The binder covers a largely helical surface of a DUF1844 domain-containing protein from Actinomycetota, where nonpolar side chains are bordered by polar and charged ones.

Target sequence: MSGTSSDEARDIAEVPAVEVINTVAVHLLSAAAVKCGLADDPESQLDLDEARKLINALAGLVTASAPELGDHHARALRDGLRTVQLAFREASHFPDEPGKGPGEKWTGPVN

The starting binder, a 65-residue minibinder: ESLRERLERLEEEAEREKRSEEGGGRKRRKLAIAAILISMMEENPPSFDSPETESFIRIIISILA

Here is the predicted structure of the unmutated complex.
């Protein structure tokens, strides 16, 4: 006797790629925000070496994925990316030169 | 209070503060990120009870604190 009644558990094999990409992008963005000191305990959470890794990953992902995400999602992610790039610069004791900050090889200099 | 209601209240507070003082880039960055994350969660909620969703909600709350 089959017991497949509520078989609709979301297997990642059945999740649309754009949904997976959006989820990953959201995690990268929120983690980067925390590491840039934007959460509730910045003194313990601020870590610009980690933030740089996360922002670089996010910038690459958004740049590669923008055509697939649709205009609204891509715009939201680009706005978020710009926001954490600015937060990173504002938290830096010795800010990178324009074009040399995290993600800027994909986005260009951030203003 | 929902995350969106909390965000809207904090945005109103930030707008009043912007008129009375310069600076506050960190608060502006916090609210911008929270707004984006809340919007994305509302548009594409993966699962209300999933461990990833709970972690995401905790991060938003931390940013808005």
């Amino acid at each position: 006797m089959s017991g497949t009644s509520s078989d609709e558990a979301r297997d990642i094999a059945e999740v649309p790629a754009v949904e997976v990409i959006n989820t990953v992008a959201v995690h990268l963005l929120s983690a980067a925000a925390v590491k840039c000191g934007l959460a509730d305990d910045p003194e313990s959470q601020l870590d610009l070496d980690e933030a740089r890794k996360l922002i670089n990953a996010l910038a690459g992902l958004v740049t590669a994925s923008a055509p697939e995400l649709g205009d609204h999602h891509a715009r939201a992610l680009r706005d978020g990316l710009r926001t954490v790039q600015l937060a990173f610069r504002e938290a830096s004791h010795f800010p990178d030169e324009p074009g040399k900050g995290p993600g800027e090889k994909w986005t260009g200099p951030v203003n | 209070e929902s995350l969106r209601e909390r965000l809207e209240r904090l945005e109103e507070e930030a707008e009043r503060e912007k008129r009375s003082e310069e600076g506050g880039g960190r608060k502006r960055r916090k609210l911008a990120i929270a707004a984006i994350l809340i919007s994305m969660m509302e548009e594409n909620p993966p699962s209300f009870d999933s461990p990833e969703t709970e972690s995401f909600i905790r991060i938003i709350i931390s940013i808005l604190a």

The structures are models, and every effect on binding is calculated rather than measured. Each design makes substitutions in the parent sequence, meaning the best binder so far, and is compared with it.

The first design is R26Q/F56L. Binder R26 hydrogen-bonds to the backbone of target G37 and A39, and binder F56 rests on target V26. Is predicted binding stronger or weaker? Neither; it is about equal, and the parent stays. Q26 trades those bonds for contact with target L38, while L56 still meets target V26. The arginine's bonds may be dispensable here.

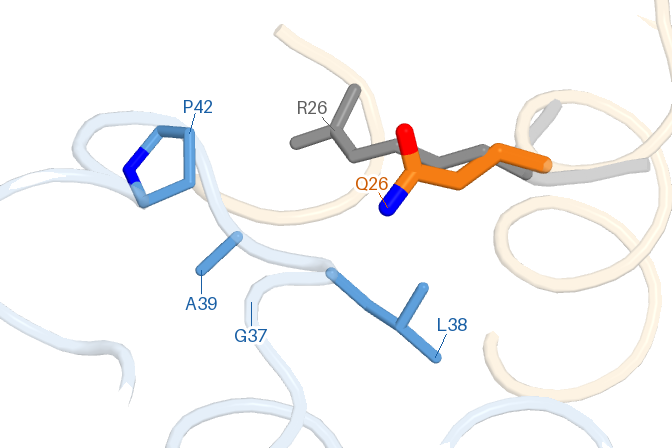
R26Q near target G37, L38 and A39, with the old side chain gray, the new one orange and target residues blue. Each close-up shows one of several predicted models, with close polar atoms joined by dashes; the description keeps to bonds found in a majority of the models.

P46D/F56H/I63L changes a loop proline with no lasting contact and two third-helix residues, which touch target V26 and A39 respectively. Is this a stronger binder, a weaker one or no change? A stronger binder, by prediction, and the new parent. H56 keeps target V26, adds H27 and hydrogen-bonds to S30; L63 shifts to target L38; D46 grazes target R10. A ring that also hydrogen-bonds plausibly helps, though no substitution is isolated.

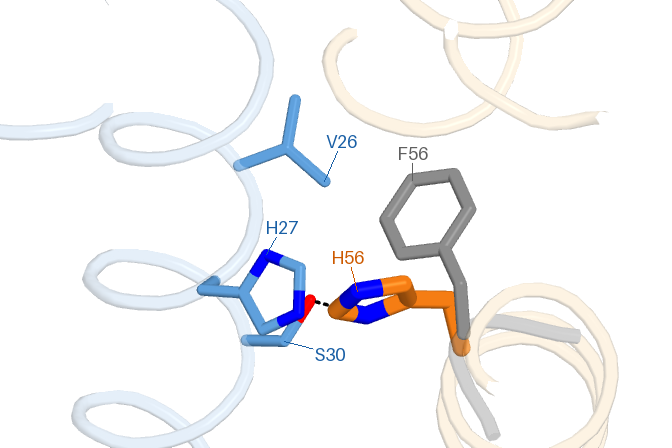
F56H beside target V26, H27 and S30.

Binder I33, in the second helix, lies against target L29, A33 and T83. Could I33P cost the binder some grip? Yes, the predicted grip loosens drastically, and the model finds no reliable placement for the binder. Proline lacks the backbone NH that a helix needs, so it probably disrupts both the helix and its nonpolar contacts.

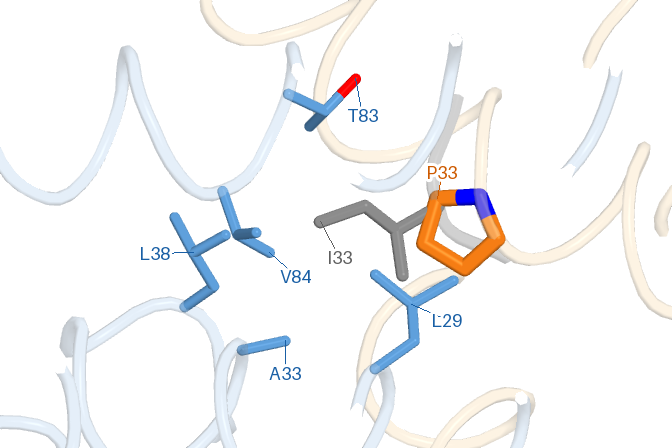
I33P among target L29, A33 and T83.

L63W enlarges the leucine touching target L38. Is modelled binding stronger or weaker? Weaker. The tryptophan meets target A33 and A39 instead, and binder R29 and I36 lose target A87 and L29 respectively. Its bulk may shift how the helices sit.

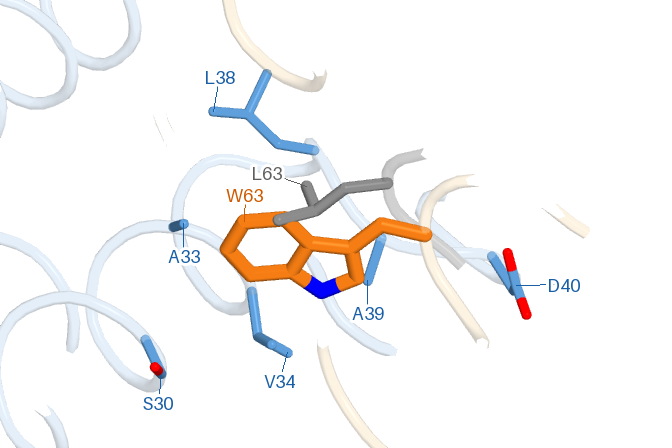
L63W near target A33, L38 and A39.

N44F replaces a loop asparagine that only brushes target N22 and H73. Where does it belong: stronger, weaker or unchanged? Stronger, as computed, and it is carried forward. F44 spreads across target V18, E19, N22 and H73, and binder M40 gains a backbone hydrogen bond to target N22. The ring likely covers surface that asparagine left exposed.

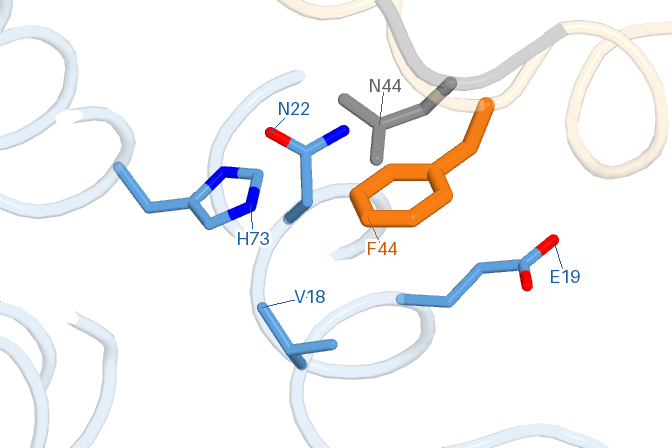
N44F beside target V18, E19, N22 and H73.

In I36V/L63E, the isoleucine starts against target L29, D79 and G80, and the leucine against target L38. Could the pair loosen the hold? Yes, the predicted hold is far looser. V36 keeps target L29 but exchanges D79 and G80 for A76, while E63 moves to target A39. Shorter reach, or a charge on nonpolar surface, could be responsible.

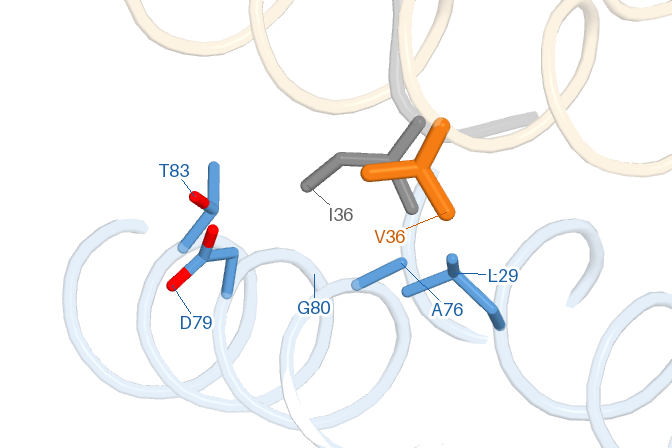
I36V near target L29, A76, D79 and G80.

R26Y/K30N/E43Q alters the second helix. R26 bonds to target G37, both R26 and K30 touch target L38, and E43 engages target H72 and H73. Is expected binding stronger or weaker? Much weaker. Y26 loses steady contact and N30 hardly reaches target L38, while Q43 preserves the histidine contacts. Uncovering L38 is a plausible cause.

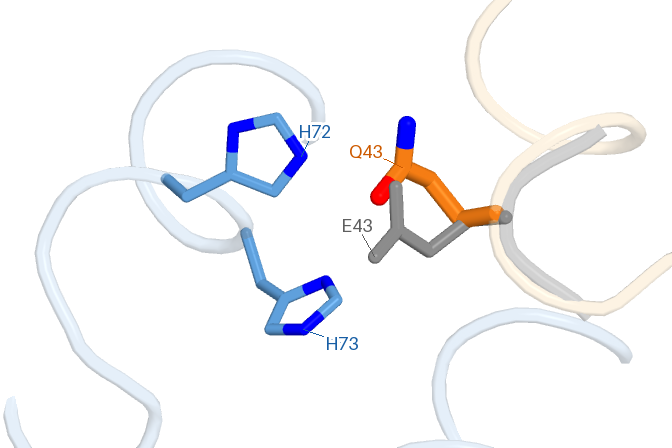
E43Q beside target H72 and H73.

K30L/M41L/D49N replaces the lysine on target L38, a methionine on target V26 and a loop aspartate with no regular partner. Stronger binder, weaker binder or no change? A far weaker binder, in the prediction. L30 retains target L38 and N49 skims target S6, but L41 leaves target V26. Branched leucine may lack methionine's reach.

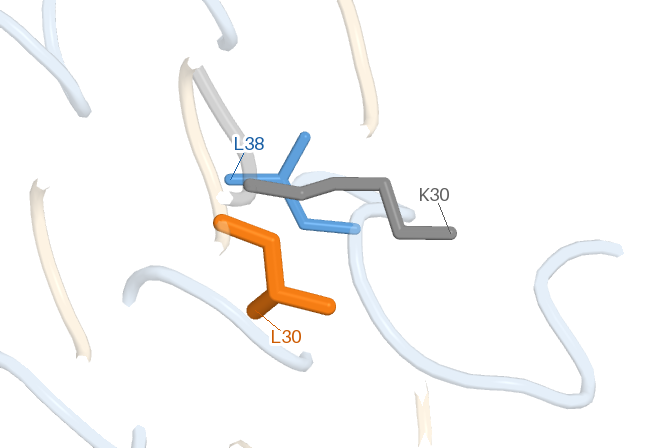
K30L next to target L38.

R26T/L37V/S62K changes the arginine at target G37 and L38, a leucine on target V26, L29 and S30, and a serine hydrogen-bonded to target D40. Might the grip suffer? Yes, the modelled grip weakens greatly. T26 scarcely reaches target L38, V37 loses target S30, and K62 touches only target A39, forming no salt bridge with D40. These losses may add up.

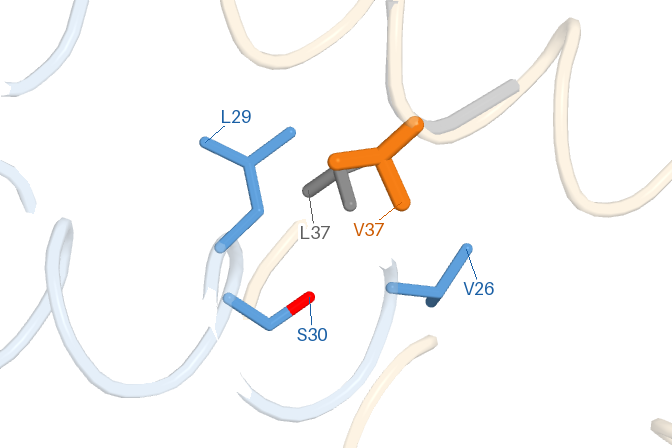
L37V near target V26, L29 and S30.

In M40E/S47P, the methionine lies on target N22, A25 and V26, and the loop serine hydrogen-bonds to target E19 and T23. Is computed binding stronger or weaker? Far weaker. E40 bonds to target N22 and H73 but leaves A25; P47 gives up the serine's bonds and makes a backbone bond to target R10. Burying a carboxylate or reshaping the loop may outweigh the new bonds.

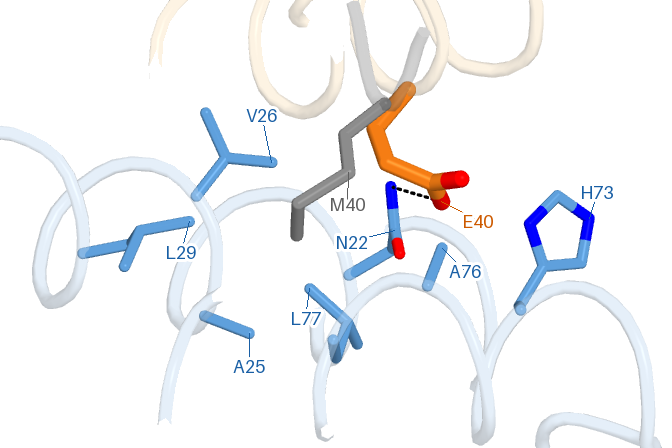
M40E among target N22, A25, V26 and H73.

R26E/F44M/S62G replaces the arginine bonded to target G37, the ring spanning target V18 to H73, and the serine bonded to target D40. Does it rank as stronger, weaker or unchanged? Weaker, by prediction. E26 touches just target L38, M44 loses target V18 and H73, and G62 makes only glancing contact. Reduced coverage at 44 fits the earlier result, though glycine may also destabilize the helix.

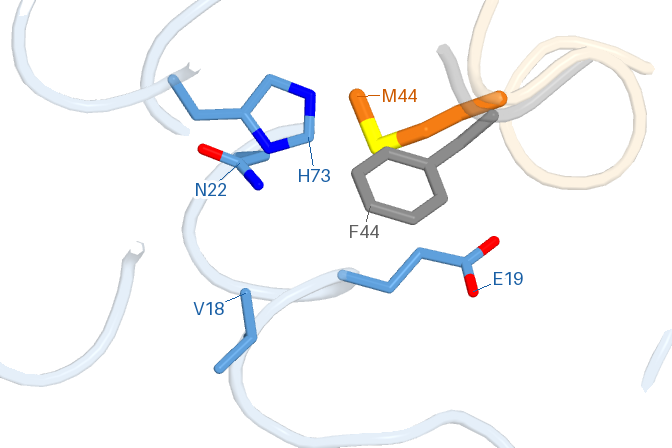
F44M beside target V18, E19, N22 and H73.

R26H/M41L/S62Y changes the residues facing target G37, V26 and D40, respectively. Could it cost some grip? Yes, a great deal in the model. H26 only grazes target G37 and L38, Y62 touches target A39 and D40 without hydrogen bonds, and L41 again misses target V26. That repeated loss makes M41L a suspect, though it never appears alone.

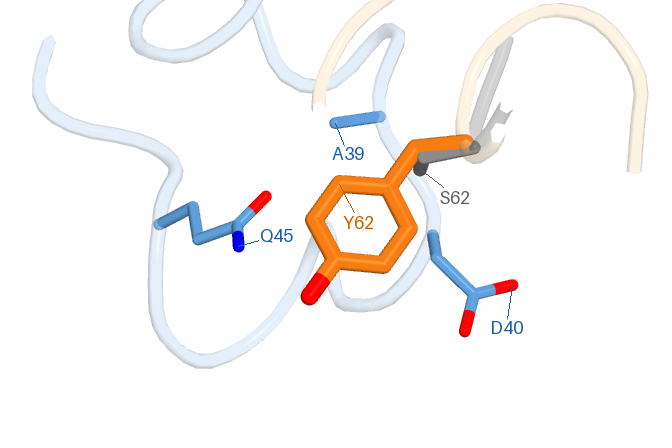
S62Y near target A39 and D40.

E17Q/E43D/I61R changes two residues without lasting target contact and shortens the glutamate at target H72 and H73. Is predicted binding stronger or weaker? Stronger, and all three substitutions enter the parent. D43 keeps the hydrogen bond to target H72 and also nestles against it; Q17 and R61 remain off the interface. A closer fit or a more positive overall charge might help, but the contacts cannot settle it.

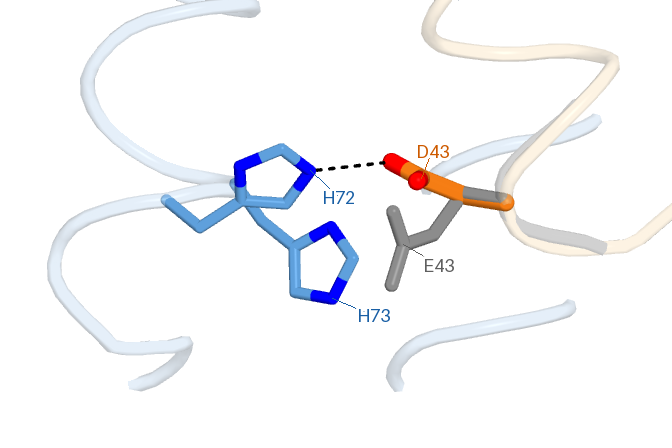
E43D beside target H72 and H73.

S39Q lengthens a second-helix serine that just brushes target H72. Stronger binder, weaker binder or no change? No real change is predicted, so the parent stays. Q39 leans on target H72, but this peripheral contact seems to add little.

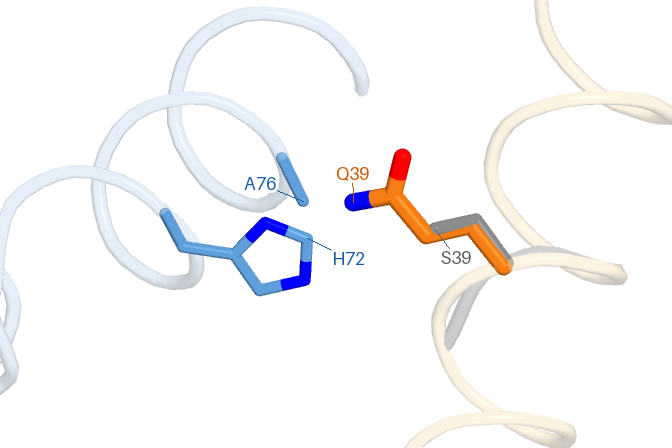
S39Q near target H72 and A76.

S47G removes the loop hydroxyl from a residue bonded to target E19 and T23. Could the hold slip? No, the computed hold stays about as before, and the parent is retained. G47 bonds to target E19 through its backbone, and binder R58 gains a salt bridge with target D40, which may compensate.

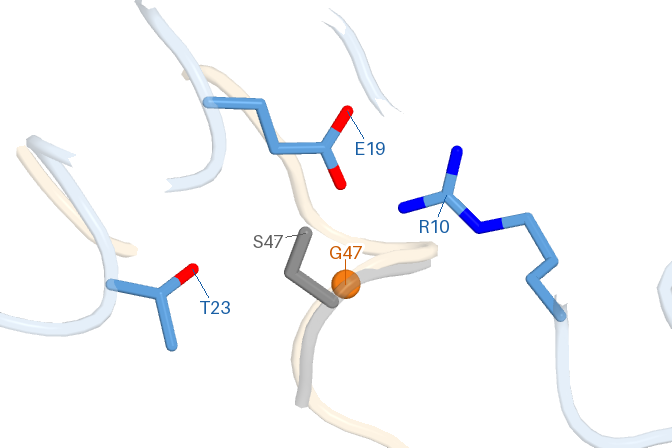
S47G near target R10, E19 and T23.

S39A/F44P replaces the serine near target H72 and the ring on target V18, E19, N22 and H73. Is modelled binding stronger or weaker? Weaker. A39 has no steady contact, P44 keeps only target E19, and binder M40 loses its backbone bond to target N22. Losing the ring is the likelier cause.

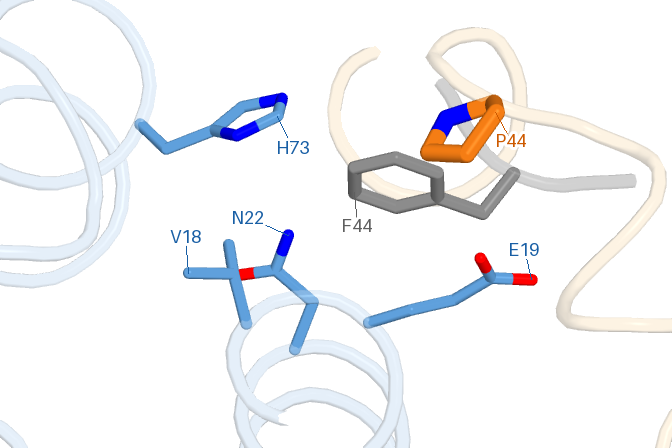
F44P beside target V18, E19, N22 and H73.

S62A/L64M changes a serine that touches target A39 and bonds to the backbone of D40, plus a leucine off the interface. Is the result stronger, weaker or unchanged? Stronger, by prediction, and it becomes the parent. A62 stays against both target residues without the bond, M64 makes no lasting contact, and binder R58 forms a salt bridge with target D40. That bridge also appeared with S47G without a net gain, so alanine's preference for helices may contribute.

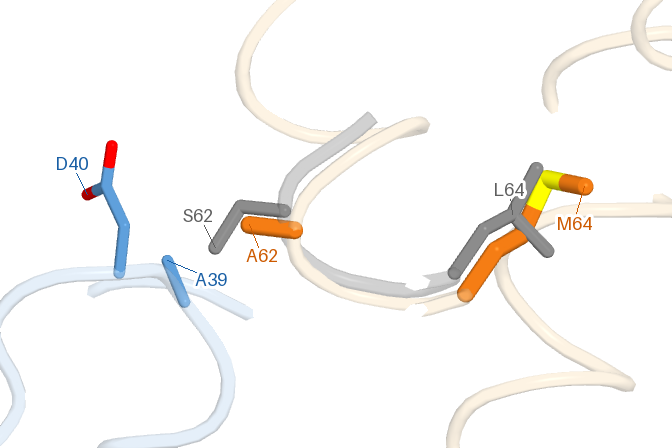
S62A and L64M, with target A39 and D40.

D46S replaces the loop aspartate that grazes target R10. Could this cost any grip? No, the predicted grip is about the same, and D46 stays. S46 hydrogen-bonds to target R10 and E19, but such bonds may merely replace bonds to water.

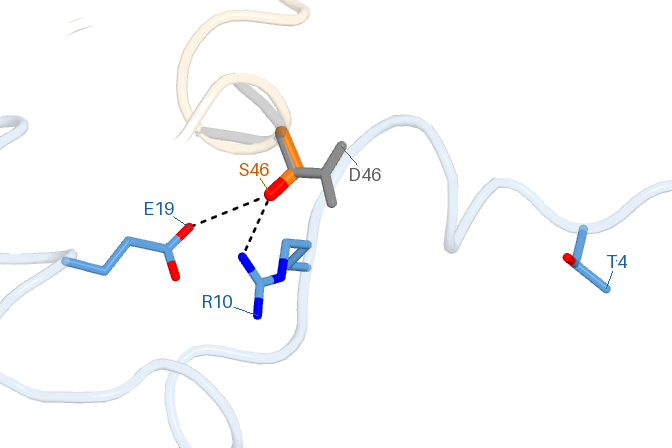
D46S near target R10 and E19.

The best design carries E17Q/E43D/N44F/P46D/F56H/I61R/S62A/I63L/L64M. It has a confidently modelled interface and is predicted to bind far better than the start.

Its sequence: ESLRERLERLEEEAERQKRSEEGGGRKRRKLAIAAILISMMEDFPDSFDSPETESHIRIIRALMA

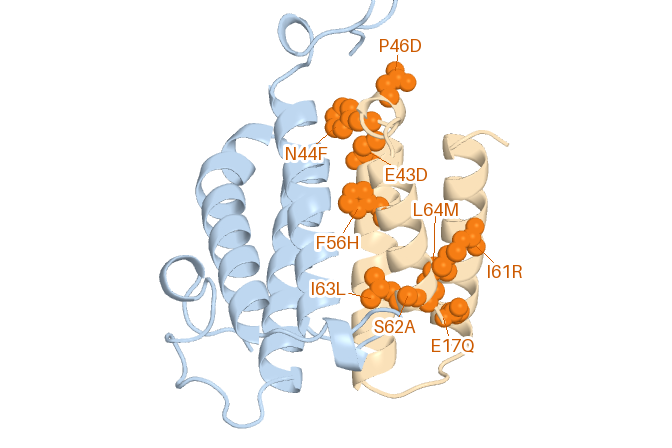
The final complex, with the target pale blue, the binder pale orange and side chains that differ from the start as orange spheres.

The predictions favor an unbroken second helix with long nonpolar side chains at binder 33, 36, 37, 40 and 41, covering target A25, V26, L29, A33, G80 and T83. Alongside them, binder R29 pairs with target E90, though it was never varied. The clearest single gain is an aromatic ring at binder 44, across target V18, E19, N22 and H73.

With less certainty, since they arrived in combinations, the models favor histidine at binder 56 for target S30, aspartate at 43 for target H72, a small helix-forming residue at 62, and leucine at 63 against target L38. Extra contacts from binder 39 and 46 bring little. The predictions argue against proline at 33 and tryptophan at 63, and more tentatively against shortening the central nonpolar side chains or placing acids at 40 and 63.